Mutations in a minibinder against a Bacillus phage tail assembly protein

The target was a phage tail assembly protein from Bacillus.

Target sequence: MRIELTKDGENKVFTAPFIPSRAFRKMLGLKKELTNFDNLTPEQLDEVMGIIVNDIFQDKFTLDDLYDGLPADQLIPTIYKIIESVSGGPGAAGNEVKA

Starting binder sequence: SSSEDVEEARELEEEAKRIARRALSIYERRLRNGKGSEEDDREILRALAAALLLVLLAIIAARYS

In silico complex, binder last:
Amino acid sequence: MRIELTKDGENKVFTAPFIPSRAFRKMLGLKKELTNFDNLTPEQLDEVMGIIVNDIFQDKFTLDDLYDGLPADQLIPTIYKIIESVSGGPGAAGNEVKA
Amino acid sequence: SSSEDVEEARELEEEAKRIARRALSIYERRLRNGKGSEEDDREILRALAAALLLVLLAIIAARYS
Repeated sequence: MRIELTKDGENKVFTAPFIPSRAFRKMLGLKKELTNFDNLTPEQLDEVMGIIVNDIFQDKFTLDDLYDGLPADQLIPTIYKIIESVSGGPGAAGNEVKA
Repeated sequence: SSSEDVEEARELEEEAKRIARRALSIYERRLRNGKGSEEDDREILRALAAALLLVLLAIIAARYS
């Protein structure tokens, strides 16, 4: 899993090779609390982003790096690219699916 | 793991794409009109975070089933 963000005026790419079981349990718990996937509360947004930053990417960057270090016109497209990248990803075919 | 697990993962992924595409479309319309606000951008980010959550769960269901 990859995320690109602008930090210190430069594009940086961070990768996570796997999703830890703790992150998975947190994501399942959060999914059970959601009644409407279109409307996370501000606290739920922070929890999702915290799972990504702390548990998946192991603090290679911070929530402040996402919220304060990116202009909104880059943050939103960056997250969309991640969604597209992983959603086109690992079917049963392994290496044949490209983002 | 079964064909049902793969089908569940595909359904989660398709729901996530729908949410993300809608959110990005709203964002691009606001940029084109020049009417971006921090509250509107936060709402779009919340929708994208939900879509990202669903995509990550779909990956787990496909890989760890």

All structures and changes in binding described here were computed, and none was checked by experiment.

1. The starting design was the first template, the best binder so far against which a candidate was compared. Binder arginine 21, which had no lasting contact with the target, was mutated to isoleucine. The predicted effect on binding was negligible, and the template was kept. The candidate could not be placed reliably on the target, so any role for the isoleucine remained uncertain.

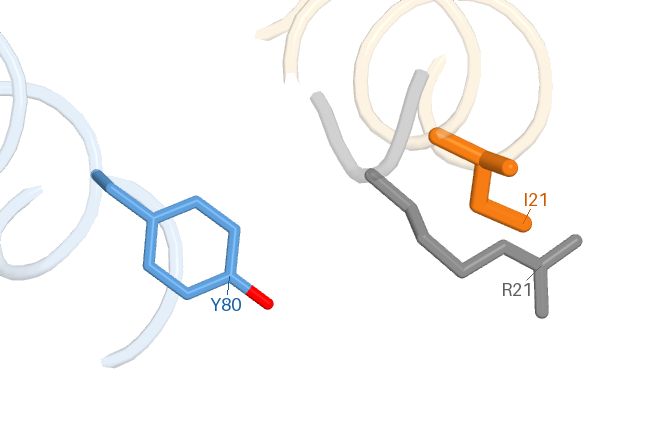
Arginine 21 to isoleucine near target Tyr80, with the old side chain gray, the new one orange and target residues blue. Each close-up shows one of several predicted models, with close polar atoms joined by dashes; only those that persist from model to model count as bonds in the text.

2. This candidate combined arginine 63 to asparagine with tyrosine 64 to valine. The arginine had no stable contact, and the tyrosine only grazed target Phe18 and Ile19. The variant was predicted to keep about the affinity of the template, which remained in place. Neither new residue engaged the target steadily, suggesting that this end of the binder contributed little.

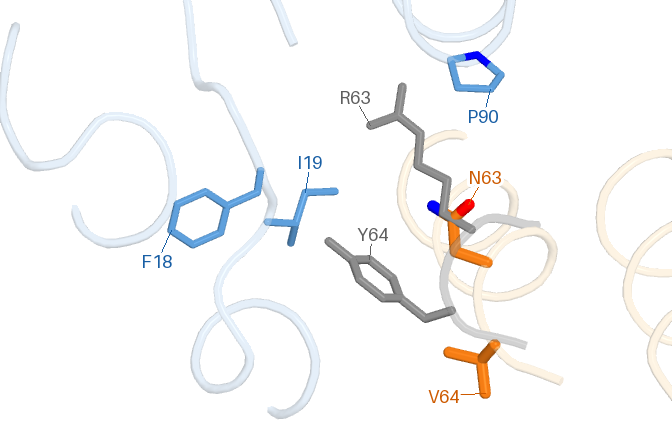
Tyrosine 64 to valine and arginine 63 to asparagine, with target Phe18, Ile19 and Pro90.

3. Leucine 57, which lay against target Phe24, Met27, Leu28 and Lys31, was changed to phenylalanine. In the model this seemed to diminish affinity, and the mutation was dropped. No dependable binding mode emerged. Although the site was largely hydrophobic, a rigid aromatic ring may have been too bulky for it.

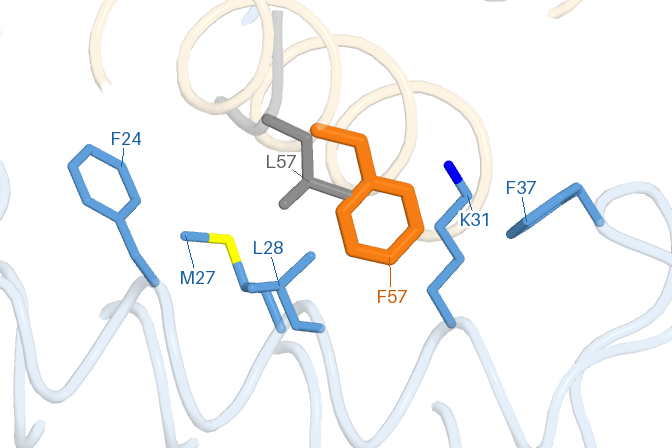
Leucine 57 to phenylalanine among target Phe24, Met27, Leu28 and Lys31.

4. Tyrosine 27 to phenylalanine was paired with alanine 51 to glutamate. The tyrosine rested on target Ile76 and Pro77, while the alanine brushed target Ile83. When the pair was modeled, the complex was destabilized, and the template stood. The candidate's placement was uncertain. Either removing the hydroxyl or putting a charge beside a nonpolar target residue could have been responsible.

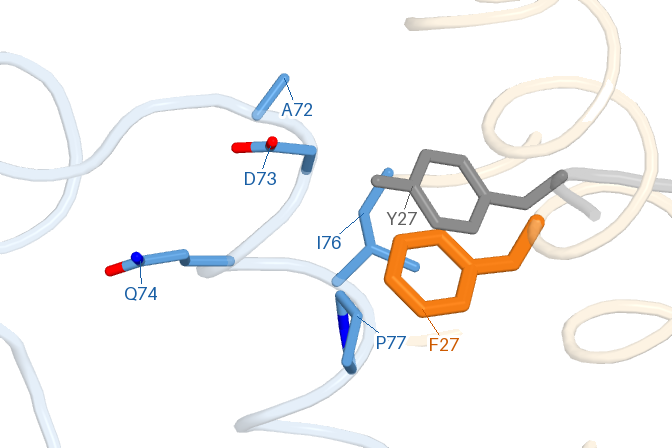
Tyrosine 27 to phenylalanine, overlaid on the template's pose, near target Asp73, Ile76 and Pro77.

5. The next mutations were isoleucine 44 to threonine, at a contact with target Ile76, and alanine 51 to lysine, at the edge of target Ile83. With both, the binder was expected to bind less avidly, and neither was kept. The pose was again unreliable. Long side chains of either charge at position 51 had now accompanied a loss, hinting at limited room, although the smaller, more polar threonine was also a possible cause.

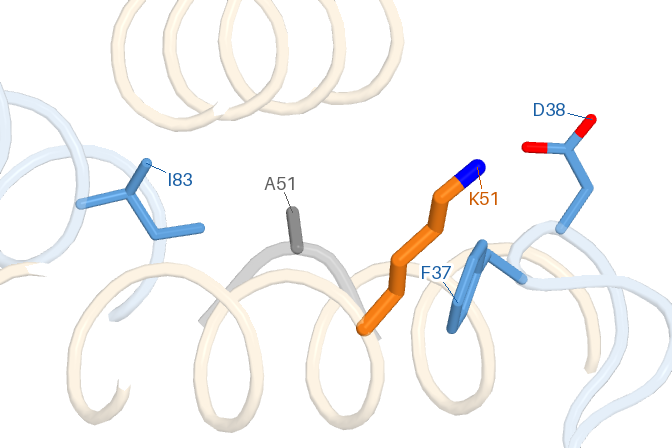
Alanine 51 to lysine, overlaid on the template's pose, with target Phe37, Asp38 and Ile83.

6. This candidate carried tyrosine 27 to glutamine, aspartate 41 to glycine and arginine 46 to asparagine. The tyrosine covered target Ile76 and Pro77, the aspartate had no persistent partner, and the arginine met target Leu40. The variant was predicted to associate less readily than the template and was discarded. With no trustworthy pose, the causes could only be inferred: two large contacting side chains had shrunk, and glycine tends to weaken helices.

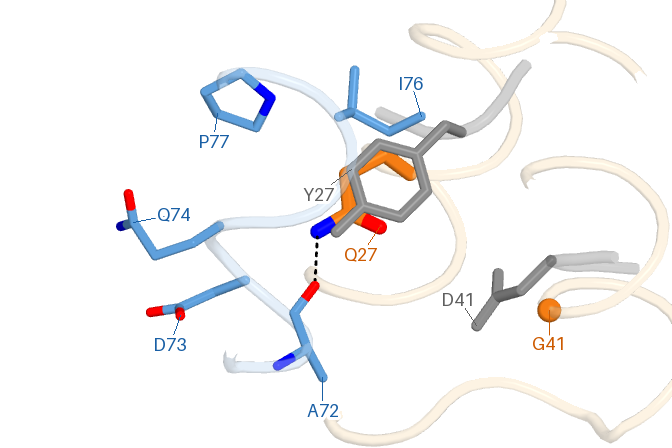
Tyrosine 27 to glutamine and aspartate 41 to glycine, near target Asp73, Ile76 and Pro77.

7. Leucine 52 to phenylalanine was combined with isoleucine 60 to histidine. The leucine sat against target Ile52 and Ile83, and the isoleucine against target Phe24. The predicted effect was favorable, and the candidate became the template. Binder Phe52 kept the leucine's partners and also reached target Val48, Ile56 and Ile82, while binder His60 stayed on target Phe24. Fuller occupation of a hydrophobic pocket was a plausible explanation, though the mutations were not tested separately.

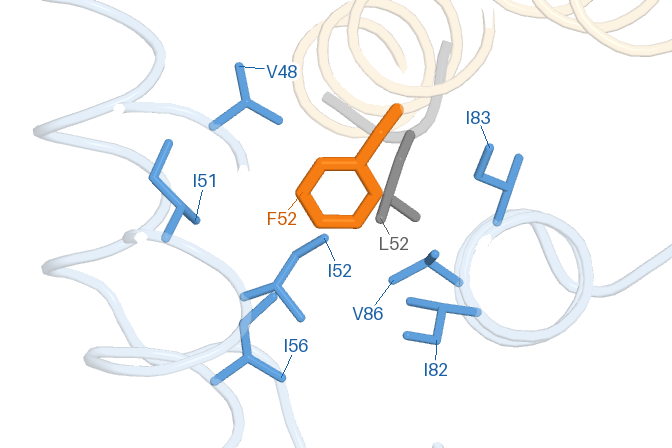
Leucine 52 to phenylalanine among target Val48, Ile52, Ile56, Ile82 and Ile83.

8. Arginine 42, which lacked a steady contact, was changed to methionine, and histidine 60, on target Phe24, to phenylalanine. The variant was predicted to gain affinity, and both mutations were carried forward. Binder Met42 lightly touched target Leu45, and binder Phe60 spread over target Phe24, Met27 and Leu28. Added nonpolar contact at either site may have helped.

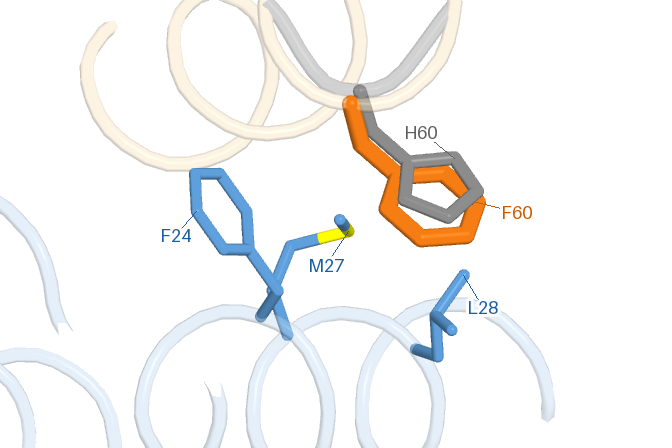
Histidine 60 to phenylalanine beside target Phe24, Met27 and Leu28.

9. Tyrosine 27 to lysine was tried with phenylalanine 52 to valine. In this template, the tyrosine lay on target Asp73, Ile76 and Pro77 and hydrogen-bonded to the backbone of target Ala72 and Asp73. The phenylalanine was enclosed by target Val48, Ile51, Ile52, Ile56 and Ile83. The pair seemed to diminish computed affinity greatly and was rejected. No credible pose was found, but valine probably left the pocket underfilled, and lysine could hardly imitate a flat phenol ring.

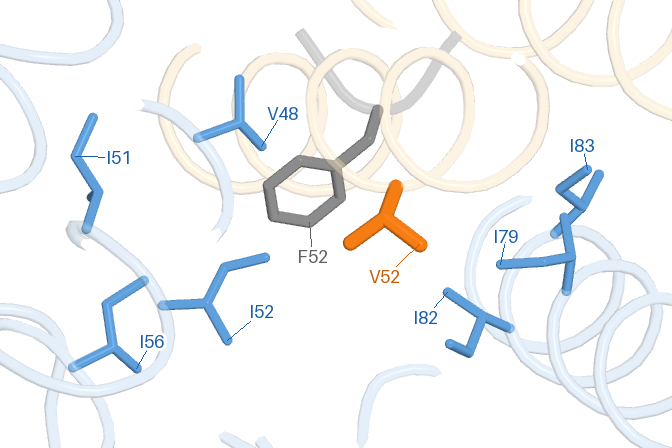
Phenylalanine 52 to valine among target Val48, Ile51, Ile52, Ile56 and Ile83.

10. Arginine 46, in contact with target Leu40, was mutated to isoleucine. When this was modeled, the complex was destabilized, so the arginine was retained. The isoleucine met target Phe37 and Leu45 instead, and the binder shifted. Its first helix gained a salt bridge from Glu8 to target Lys31, but binder Ala20 and Leu24 lost target Tyr80. The long arginine may have helped hold an orientation that the short, branched residue could not.

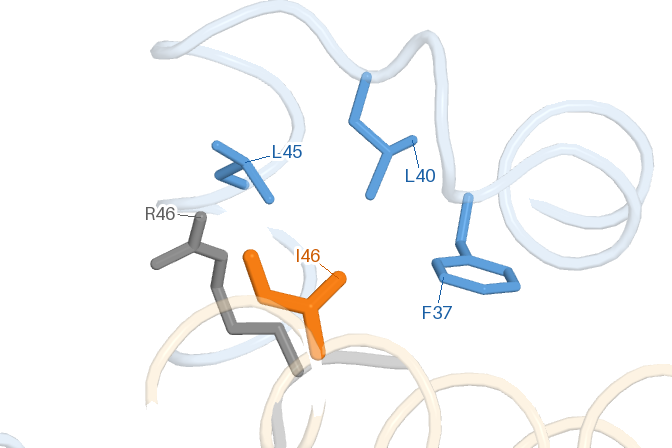
Arginine 46 to isoleucine, with the old binder overlaid on the new pose, beside target Phe37, Leu40 and Leu45.

11. This candidate joined isoleucine 19 to lysine with tyrosine 27 to valine. The isoleucine had no regular target contact, whereas the tyrosine made the ring contacts and backbone hydrogen bonds around target Asp73 already described. The binder was expected to bind far less avidly, and the template was unchanged. Its position on the target was unresolved. Valine lacked both the reach and the hydroxyl of tyrosine, though the lysine might also have disturbed the binder's fold.

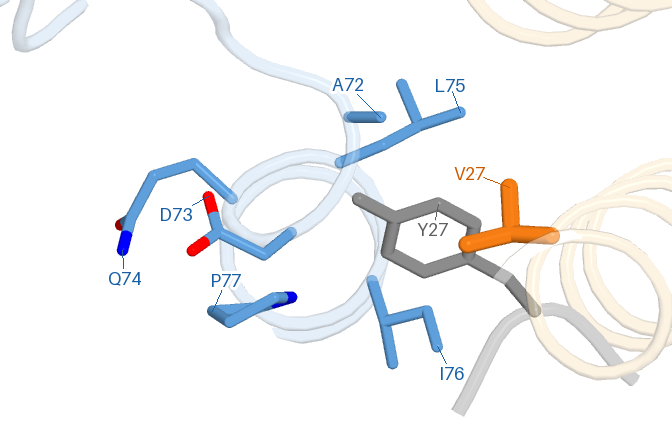
Tyrosine 27 to valine near target Ala72, Asp73, Ile76 and Pro77.

12. Glutamate 13, which leaned on target Ser87, was changed to lysine. The variant was predicted to associate about as readily as the template and was not adopted. The lysine only skimmed that serine, and binder Leu24 lost target Pro77. Tolerance of a charge reversal suggested that this peripheral position mattered little.

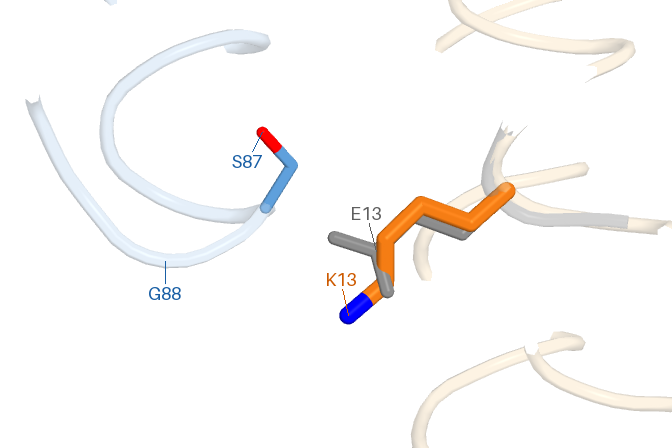
Glutamate 13 to lysine beside target Ser87 and Gly88.

13. Leucine 54 to threonine, leucine 57 to glutamine and phenylalanine 60 to histidine were introduced together. The old residues contacted, respectively, target Phe37; Met27 and Lys31; and Phe24, Met27 and Leu28. The predicted effect was favorable, making this the new template. Binder Thr54 largely withdrew from target Phe37, Gln57 and His60 kept their predecessors' partners, and binder Glu13 and Lys17 formed hydrogen bonds to target Ser87. Polar residues may have suited this border of the interface, but no single mutation could be credited.

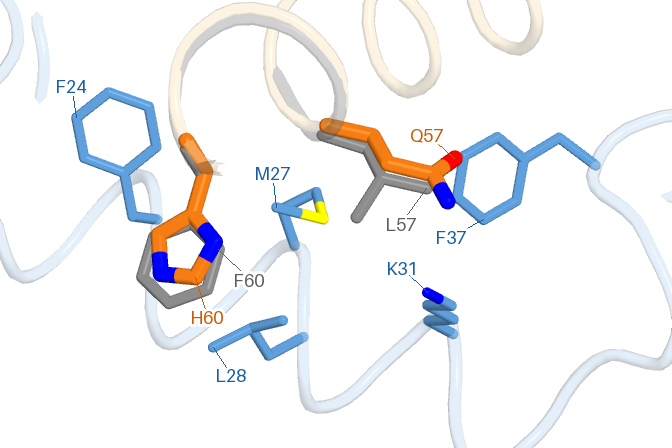
Phenylalanine 60 to histidine and leucine 57 to glutamine, with target Phe24, Met27, Leu28 and Lys31.

14. Alanine 50, next to target Phe37, was mutated to glutamate. The variant was predicted to gain affinity and replaced the template. The glutamate stayed against target Phe37, while binder Arg46 gained contacts with target Phe37 and Asp38, and binder Met42 settled on target Leu45. Binder Glu13 lost its hydrogen bond to target Ser87. Lying one helical turn from the arginine, the glutamate may have helped orient it toward the target's loop.

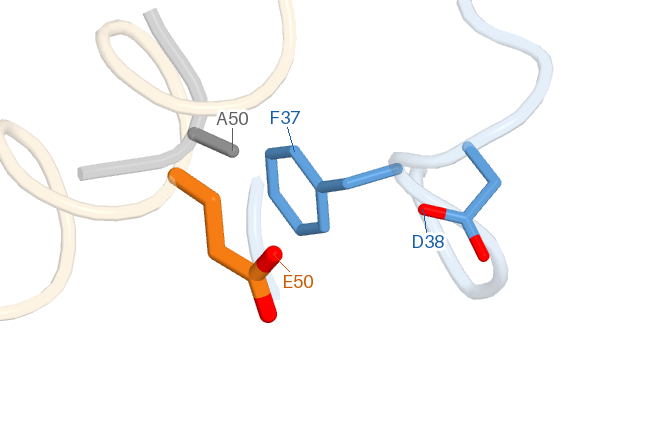
Alanine 50 to glutamate beside target Phe37 and Asp38.

15. Alanine 49, which faced target Val48, was changed to valine. In the model this seemed to diminish affinity sharply, and the alanine was kept. The valine touched target Leu40 as well as Val48, but binder Arg46 lost its hydrogen bond to the backbone of target Leu40, and binder Met42 left target Leu45. The extra bulk probably wedged apart a closely fitted region.

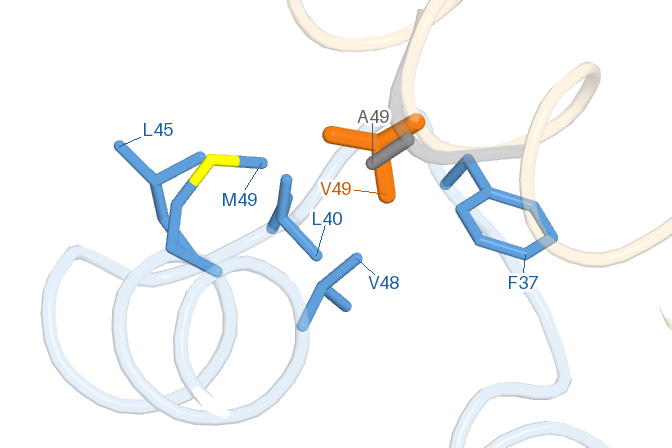
Alanine 49 to valine among target Phe37, Leu40, Leu45 and Val48.

16. Isoleucine 44 to alanine was combined with arginine 63 to leucine. The isoleucine lay on target Ile76, and the arginine now grazed target Ile19, Phe24 and Asn95. When these were modeled, the complex was strongly destabilized, and both were set aside. Binder Ala44 still reached target Ile76 and binder Leu63 met target Phe24, but binder Asp41 lost target Ile76 and binder Leu24 lost target Pro77. Thinner coverage of that patch may have contributed, although the leucine could not be excluded.

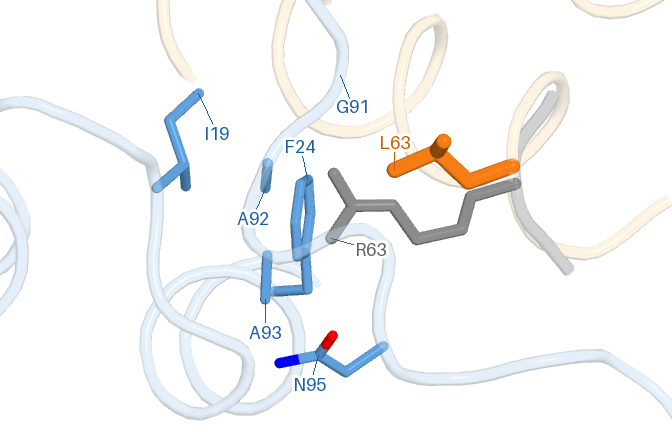
Arginine 63 to leucine near target Ile19, Phe24 and Asn95.

17. This candidate carried tyrosine 27 to asparagine, leucine 31 to isoleucine and arginine 63 to leucine. The tyrosine covered target Ile76 and Pro77, the leucine brushed target Asp73, and the arginine skirted target Ile19, Phe24 and Asn95. The binder was expected to bind much less avidly, and the template was retained. Binder Asn27 reached only target Ile76, Ile31 had no stable contact, and Leu63 met target Phe24. Binder Asp41 and Leu45 also lost target Ile76. Removing the ring was a likely cause, but Leu63 had now featured in both this large loss and the preceding one.

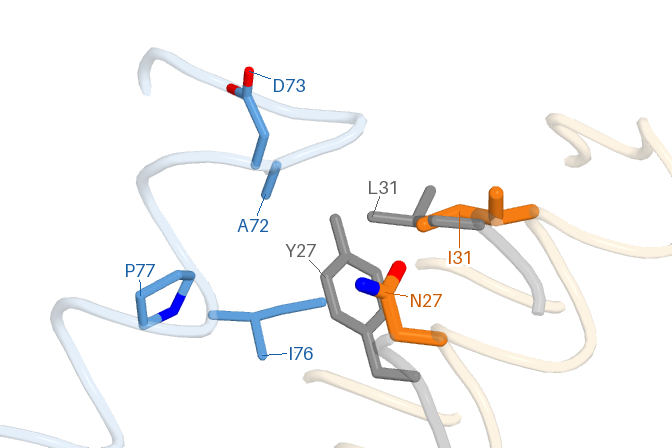
Tyrosine 27 to asparagine and leucine 31 to isoleucine, with target Ala72, Asp73, Ile76 and Pro77.

The best design overall was candidate 14, which had a confidently modeled interface and was predicted to bind far better than the starting design. It carried arginine 42 to methionine, alanine 50 to glutamate, leucine 52 to phenylalanine, leucine 54 to threonine, leucine 57 to glutamine and isoleucine 60 to histidine.

Final binder sequence: SSSEDVEEARELEEEAKRIARRALSIYERRLRNGKGSEEDDMEILRALAEAFLTVLQAIHAARYS

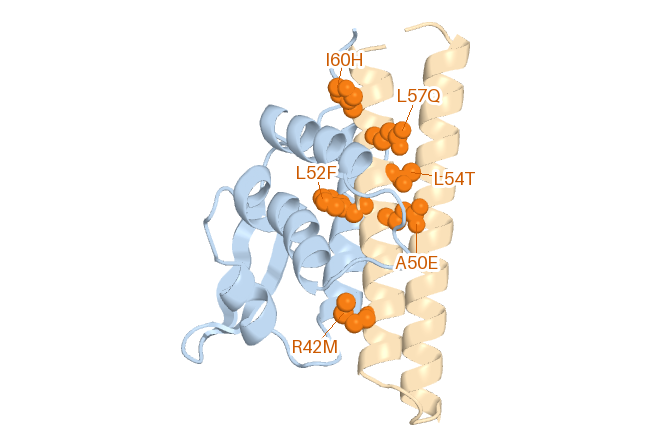
The final complex, with the target pale blue, the binder pale orange and side chains that differ from the start as orange spheres.

The predictions favored a hydrophobic core on the binder's second helix, with Phe52 in the pocket lined by target Val48, Ile51, Ile52, Ile56 and Ile83, flanked by binder Leu48, Leu53 and Leu56. They also favored covering target Ile76 and Pro77 with binder Tyr27 and Ile44, although neither was mutated alone. Single mutations gave the clearest guidance, near the target loop from Phe37 to Leu40: the binder did best with a long arginine at 46, a small alanine at 49 and glutamate at 50. At the border, polar Thr54, Gln57 and His60 were favored as a group, and Gln57 hydrogen-bonded to target Lys31 in the final model.

The predictions argued against added bulk at binder position 49, isoleucine at 46 and phenylalanine at 57. Less certainly, since these changes came in combinations, they disfavored replacing Tyr27, shrinking Ile44 or Phe52, placing a charge at 51 and putting leucine at 63.